Shaping a nanobody to an ACP phosphodiesterase

A site that mixes charged and oily side chains poses a double problem: a binder must cover the nonpolar surface while giving a partner to each charge it takes out of water. The target here, an ACP phosphodiesterase from Alteromonadaceae, presents such a site across several helices and loops. All structures and binding effects are predictions from computer-built interfaces, not measurements.

Target sequence: MGTANLNYLAHIQLAHHSGTSKLGNFLGDFVKGYDLSRFPVSIQQGIELHRAIDSYTDNHPITADLRRLFPPELRRMAGVIIDVYFDHLLCRQWHCYNTNVQSEVLDGFYAELAATQLSVGPRFDRVKQGLIEYRWLTDYAEIEGVIRAYQHIEQRLKGKIRFADGAATLITHRHKEMHHAFEQLYPQLQQFVVKKTTNC

Starting nanobody: QVQLQESGGGLVQPGGSLRLSCAASGLTTNKYLMSWYRQAPGKERELVATTGGSESSTQYADSVKGRFTISRDNAKNTVSLQMNSLKPEDTAVYYCNLFYVVASPDIDYWGQGTQVTVSS

Folding the sequences together gives this model.
Amino acid sequence: MGTANLNYLAHIQLAHHSGTSKLGNFLGDFVKGYDLSRFPVSIQQGIELHRAIDSYTDNHPITADLRRLFPPELRRMAGVIIDVYFDHLLCRQWHCYNTNVQSEVLDGFYAELAATQLSVGPRFDRVKQGLIEYRWLTDYAEIEGVIRAYQHIEQRLKGKIRFADGAATLITHRHKEMHHAFEQLYPQLQQFVVKKTTNC
Amino acid sequence: QVQLQESGGGLVQPGGSLRLSCAASGLTTNKYLMSWYRQAPGKERELVATTGGSESSTQYADSVKGRFTISRDNAKNTVSLQMNSLKPEDTAVYYCNLFYVVASPDIDYWGQGTQVTVSS
Repeated sequence: MGTANLNYLAHIQLAHHSGTSKLGNFLGDFVKGYDLSRFPVSIQQGIELHRAIDSYTDNHPITADLRRLFPPELRRMAGVIIDVYFDHLLCRQWHCYNTNVQSEVLDGFYAELAATQLSVGPRFDRVKQGLIEYRWLTDYAEIEGVIRAYQHIEQRLKGKIRFADGAATLITHRHKEMHHAFEQLYPQLQQFVVKKTTNC
Repeated sequence: QVQLQESGGGLVQPGGSLRLSCAASGLTTNKYLMSWYRQAPGKERELVATTGGSESSTQYADSVKGRFTISRDNAKNTVSLQMNSLKPEDTAVYYCNLFYVVASPDIDYWGQGTQVTVSS
């Protein structure tokens, strides 16, 4: 829970950026195990890239430096706090990282999602259904959406880990450091995925 | 804090009808899926019906298609399951489930369950 992993939107943008399957990258959060042979090759490549992105991000010095700014009481939730906030920054700074408008990239993803007949599992089915119904990947574009996400996660924890108010304060008071970390990390991620997919 | 309260279970004869209701409280968004699951003695919990609030997001298990209807009232944050033409094999504990779709990781909540018994 304390490790920073990118959220759904970042994986979709990085798939678009690298010319790999957006659906395949998305499925990296749902497909377990090494054996991917039941999936088409483009999906296999997407899942593998998703896993490489998570490993790269989790092991990156920028991620480690950012976590050290968190007060001790927020450190066990640092990964969640960073993941949601970075999706917010990606929404707000989309034009800095992509030549296509956001709606075009996401419409392509939703089209793949709606068309797929892949059998992945009940968690994927529920997330797919919710995404098609509510198209919520851009809910984090506003800071209020980020704060609501923290509050929902805290409610799931039934008050055992009280972090949402502290997280809201942290992203306000440390926004410059959060922005700087994102602005240094994300271009490196974009370079990483292009190099990974062109070098095979 | 999200809480789910089921009601409407009971004893009914084969061919009869029951209507289950589930009231949700503590919600901070209307972006959720609501579902009914059931678990018969000695069996695994299975999906019965799910809805996001639109016709295209509504799905039913094959065993209940044509007999059960799920509906949702967003103003009251309730979901109902109309169960018609009940059979003894529909006997189970029925559970309400709410799945938030606005956060990662995905978050769901479960009710305590309500017993449905179909017996002559």

Residues are numbered sequentially along each chain, not by an antibody scheme. The nanobody begins with its CDR1 and CDR2 loops around target Glu133 and Tyr134, and its CDR3 reaching from target Arg123 to Arg156. Each variant edits the best nanobody so far, called the baseline.

The first variant changes Ser104 to Leu and Ile107 to Arg in CDR3. Ser104 only grazes the target, while Ile107 rests against target His152, Ile153 and Arg156. Against the baseline, this variant loses on predicted affinity. Leu104 meets target Asn7, and Arg107 hydrogen-bonds to the backbone of target Arg156 but lies near target Lys158. Charge repulsion and lost nonpolar contact may both contribute.

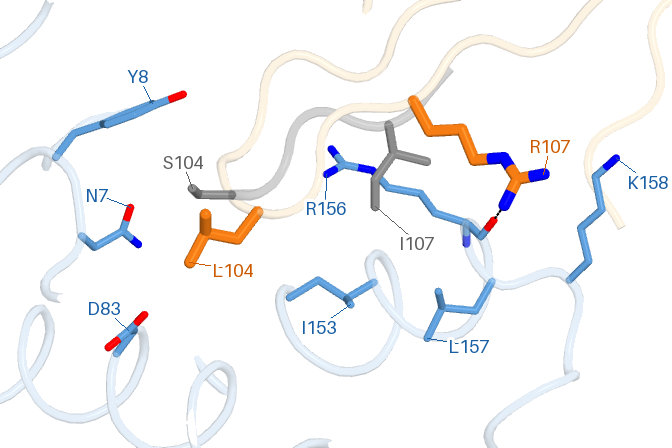
Ser104 to Leu and Ile107 to Arg, with old side chains gray, new ones orange, and target residues including Asn7, Arg156 and Lys158 blue. Throughout, dashed lines are the polar contacts of just the one model drawn; the text follows the consensus of the predictions, so the two can differ.

Lys31 to Ile in CDR1 comes with Asp106 to Tyr in CDR3. The original residues form salt bridges with target Asp139 and Arg123, respectively. For this binder, predicted association is strongly disfavored relative to the baseline. No reliable bound arrangement emerges, plausibly because both charge pairs are removed.

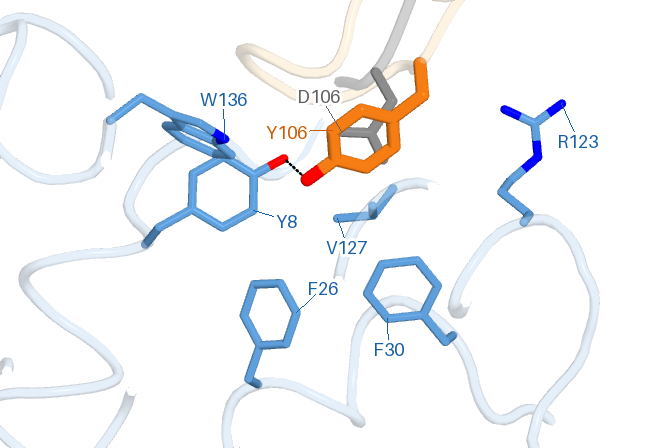
Asp106 to Tyr, with target Arg123, Val127 and Trp136.

Tyr100 to Leu replaces a CDR3 ring lying against target His152. The computed result for binding is approximate parity, so the baseline stands. Leu100 touches the same histidine, suggesting that another bulky nonpolar group can serve here.

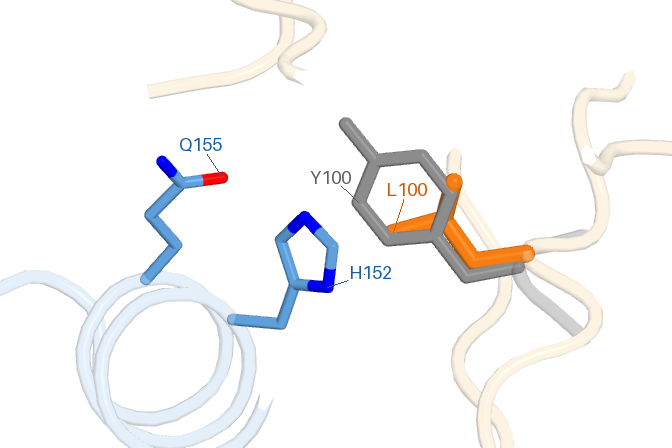
Tyr100 to Leu, with target His152 and Gln155.

Phe99 to Leu alters the neighboring residue, which covers target Arg126 and Val127. The change sharply decreases predicted affinity, and the nanobody cannot be placed with confidence. Leucine may lack the broad, flat face needed against this helix.

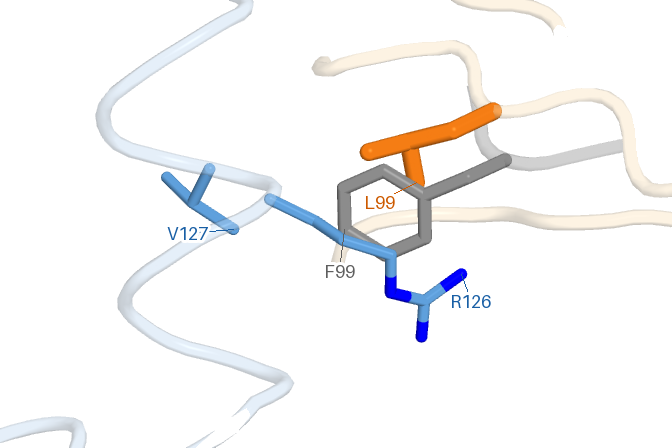
Phe99 to Leu, with target Arg126 and Val127.

Val101 to Leu is paired with Ser104 to Arg. Val101 contacts target Gly130, Tyr134 and Trp136, while Ser104 sits loosely near target Asn7 and Tyr8. Following these edits, the nanobody is predicted to bind more strongly, and both enter the baseline. Leu101 nestles among target Tyr8, Val127, Leu131 and Trp136. Arg104 forms salt bridges with target Asp29 and Asp54, and hydrogen bonds with target His11, His50 and the backbone of Asn5 and Leu6. Its long, positive side chain appears to fill an acidic pocket beyond serine's reach, although the leucine may share the credit.

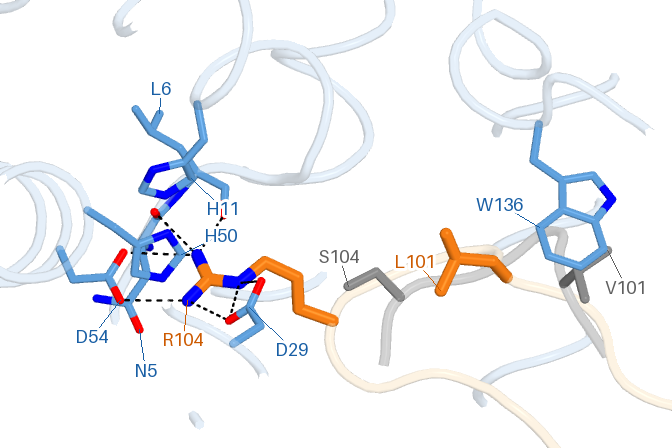
Val101 to Leu and Ser104 to Arg, with target His11, Asp29, His50, Asp54 and Trp136.

Lys31 to Gln edits a residue that now lies along target Tyr134 and Trp136 while pairing with Asp139. The modelled complex holds together far less tightly than the baseline and has no dependable geometry. Glutamine is polar but neutral, which points to a need for the charge.

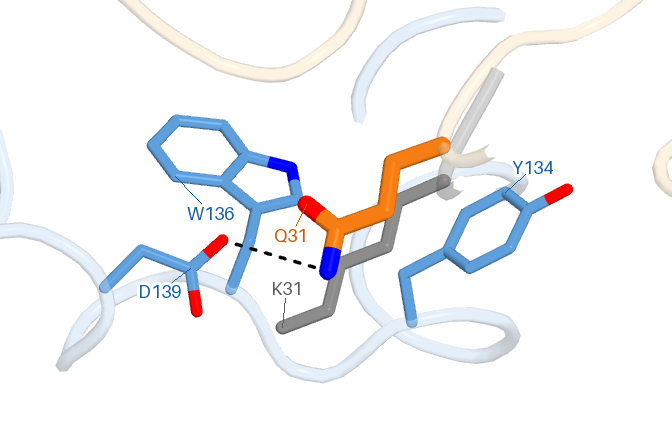
Lys31 to Gln, with target Tyr134, Trp136 and Asp139.

Lys31 to Ile, this time alone, replaces the same lysine with a branched hydrocarbon. Against the baseline, the variant loses heavily on predicted affinity, again without a trustworthy placement. Nonpolar bulk apparently cannot stand in for lysine, whose chain lies against the rings while its tip reaches the acid.

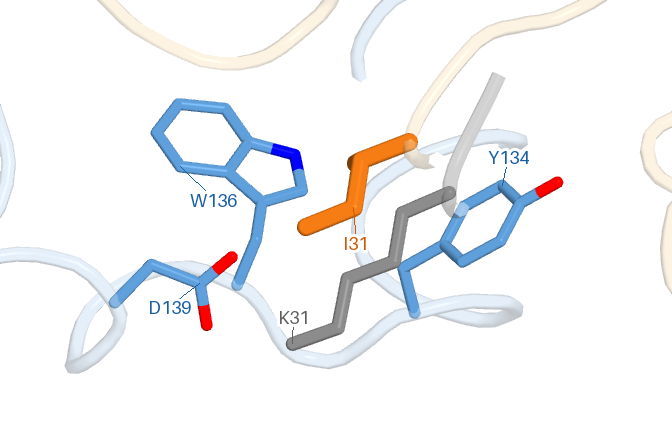
Lys31 to Ile, with target Tyr134, Trp136 and Asp139.

Tyr100 to Pro accompanies Arg104 to Ser. In the baseline, Tyr100 touches target Trp136, Asp139 and His152, and Arg104 occupies the acidic pocket. For the binder carrying both edits, association is predicted to be greatly disfavored. Its contacts are uncertain, but serine cannot keep the salt bridges, and proline may distort the loop.

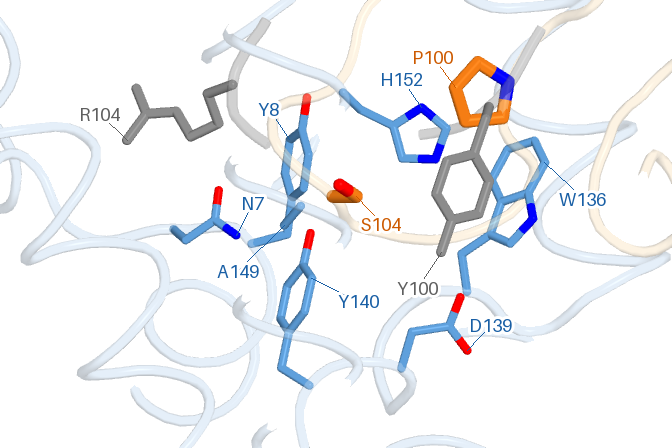
Tyr100 to Pro and Arg104 to Ser, overlaid on the baseline's pose, with target Asn7, Tyr8, Trp136 and His152.

Thr51 to His changes a CDR2 residue with no lasting target contact. The predicted result for binding is a gain, and His51 joins the baseline. It makes no steady contact either, while binder Ser54 and Ser57 lose interactions with target Glu133. The contacts do not explain this improvement.

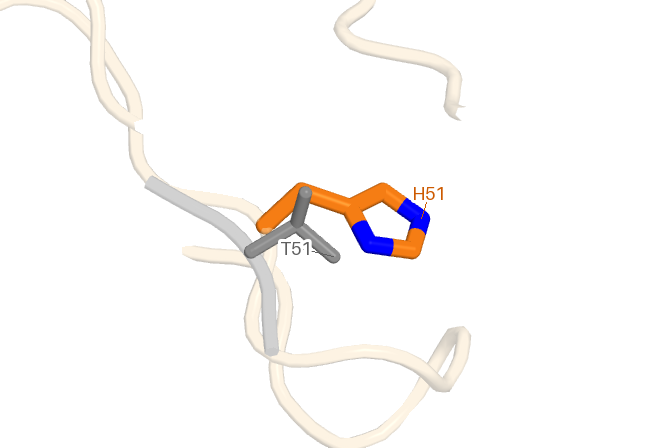
Thr51 to His, with no target residue near enough to show.

Tyr32 to Arg in CDR1 is combined with Asp108 to Glu in CDR3. Tyr32 makes a backbone hydrogen bond to target Tyr134, and Asp108 pairs with target Arg126. Together the changes greatly decrease predicted affinity and leave the binding position unresolved. Losing the ring or lengthening the acid could each disturb the fit.

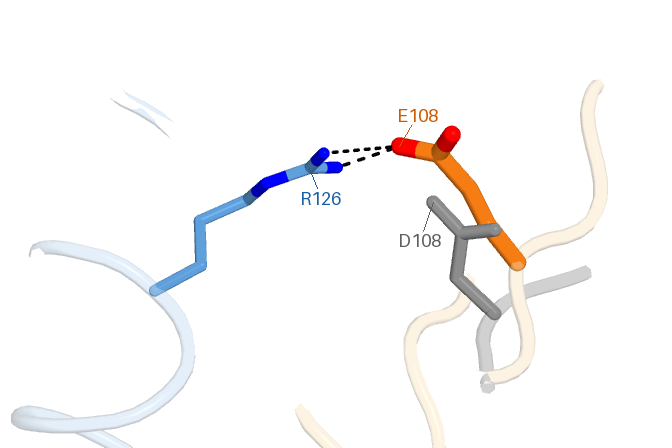
Asp108 to Glu, with target Arg126.

Tyr100 to Phe and Pro105 to Leu both fall in CDR3. Tyr100 lies against target Trp136 and His152, hydrogen-bonding to the latter, and Pro105 touches target Arg156. Following these edits, the nanobody is expected to bind much more strongly, and both are carried forward. Phe100 keeps the ring contacts without the hydrogen bond, while Leu105 and binder Val102 now meet target Ile153. Better nonpolar coverage and a less constrained backbone are plausible causes, but neither edit is tested alone.

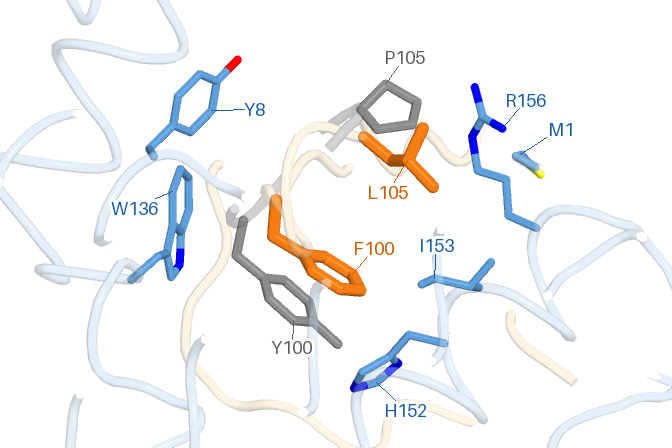
Tyr100 to Phe and Pro105 to Leu, with target Trp136, His152, Ile153 and Arg156.

Leu33 to Phe in CDR1 comes with Phe99 to Gly. Leu33 contacts target Arg126, Gln129 and Gly130, and Phe99 covers target Arg126, Val127 and Trp136. The complex is predicted to be far less tight than the baseline. Phe33 reaches target Arg126 and Trp136, but Gly99 makes almost no contact, and CDR2 loses hydrogen bonds to target Gln129 and Glu133. A ring at binder position 33 seemingly cannot replace the one at 99.

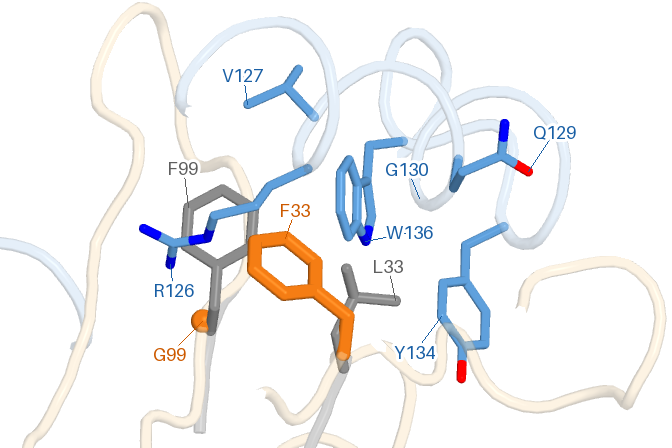
Leu33 to Phe and Phe99 to Gly, with target Arg126, Val127, Gln129 and Trp136.

Gly52 to Asn in CDR2 is paired with Leu101 to Asn. Gly52 makes a backbone hydrogen bond to target Tyr134, and Leu101 sits against target Tyr8 and Trp136. Against the baseline, the variant loses on computed affinity. Asn52 keeps the bond and touches target Glu133, but binder Ser54 and Ser57 lose backbone hydrogen bonds, and Asn101 gives up target Tyr8. An amide probably suits these aromatic surroundings poorly, and replacing glycine may also shift CDR2.

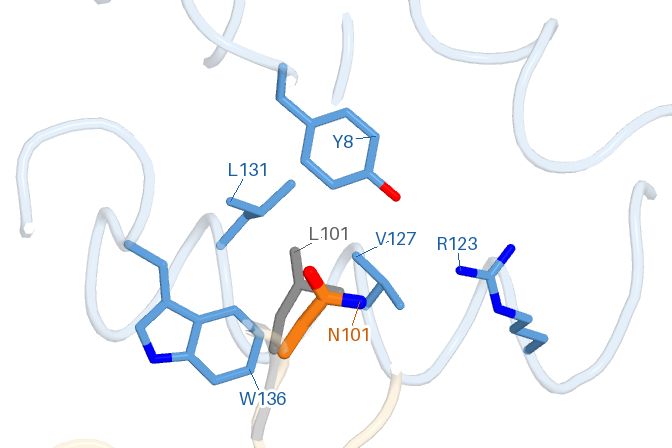
Leu101 to Asn, with target Tyr8, Val127, Leu131 and Trp136.

Tyr32 to Glu changes a residue whose link to target Tyr134 is a backbone hydrogen bond. The modelled result for binding is a loss relative to the baseline. That bond survives, but binder Ser54 loses its bonds to target Glu133, and binder Val102 leaves target His152. The tyrosine ring may help organize the surrounding loops.

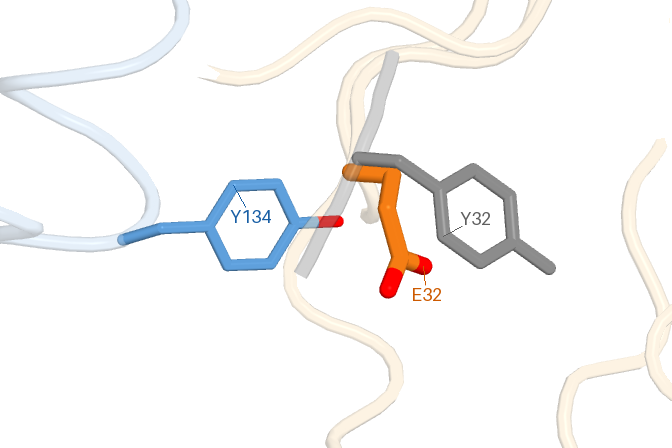
Tyr32 to Glu, with target Tyr134.

Arg104 to Pro replaces the partner of target Asp29, Asp54 and His50. The change decreases the binder's predicted affinity. Pro104 only brushes target Asn7, Tyr8 and Arg123. This single edit supports the value of filling the acidic pocket, though proline's rigidity may also matter.

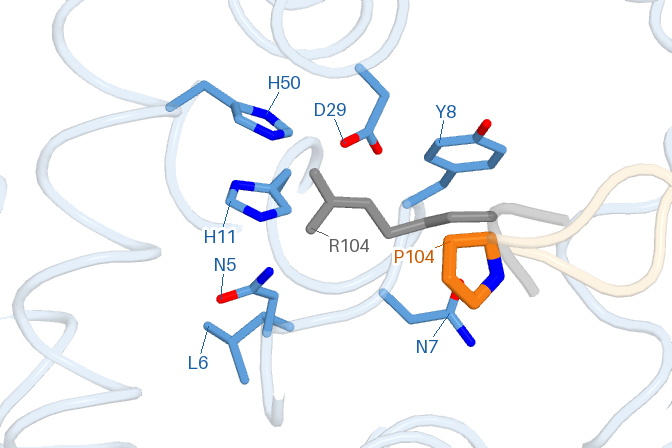
Arg104 to Pro, with target Asn7, Tyr8, Asp29 and His50.

The best design overall carries Thr51 to His, Tyr100 to Phe, Val101 to Leu, Ser104 to Arg and Pro105 to Leu. Its interface is modelled with confidence, and its predicted binding is far better than that of the start.

Final nanobody: QVQLQESGGGLVQPGGSLRLSCAASGLTTNKYLMSWYRQAPGKERELVATHGGSESSTQYADSVKGRFTISRDNAKNTVSLQMNSLKPEDTAVYYCNLFFLVARLDIDYWGQGTQVTVSS

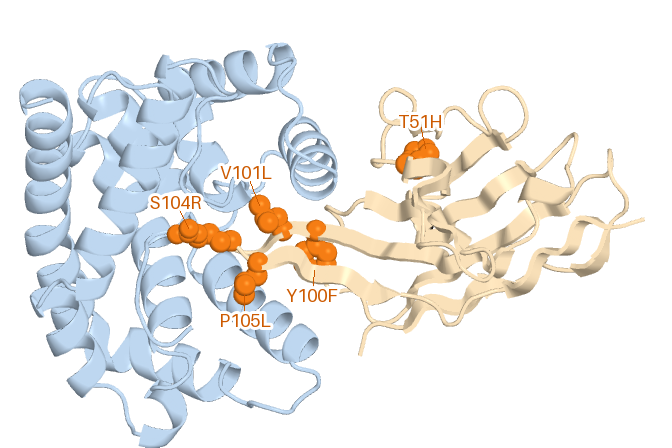
The final complex, with the target pale blue, the nanobody pale orange, and side chains that differ from the start as orange spheres.

The predictions favor a nonpolar CDR3 surface bordered by matched charges. On the binder, that means a ring at 99 against target Arg126 and Val127, and hydrophobic side chains at 100, 101, 102 and 105 covering target Tyr8, Trp136, His152 and Ile153. Binder Arg104 is favored for target Asp29 and Asp54, and binder Lys31 for target Asp139. Binder Asp106 and Asp108 complement target Arg123 and Arg126, though neither is edited alone. The nanobody's Tyr32 and His51 are also preferred, for less evident reasons. The predictions discourage neutralizing the paired charges, shrinking Phe99 or charging position 32 and, more tentatively, making position 101 polar or placing a positive side chain beside target Lys158.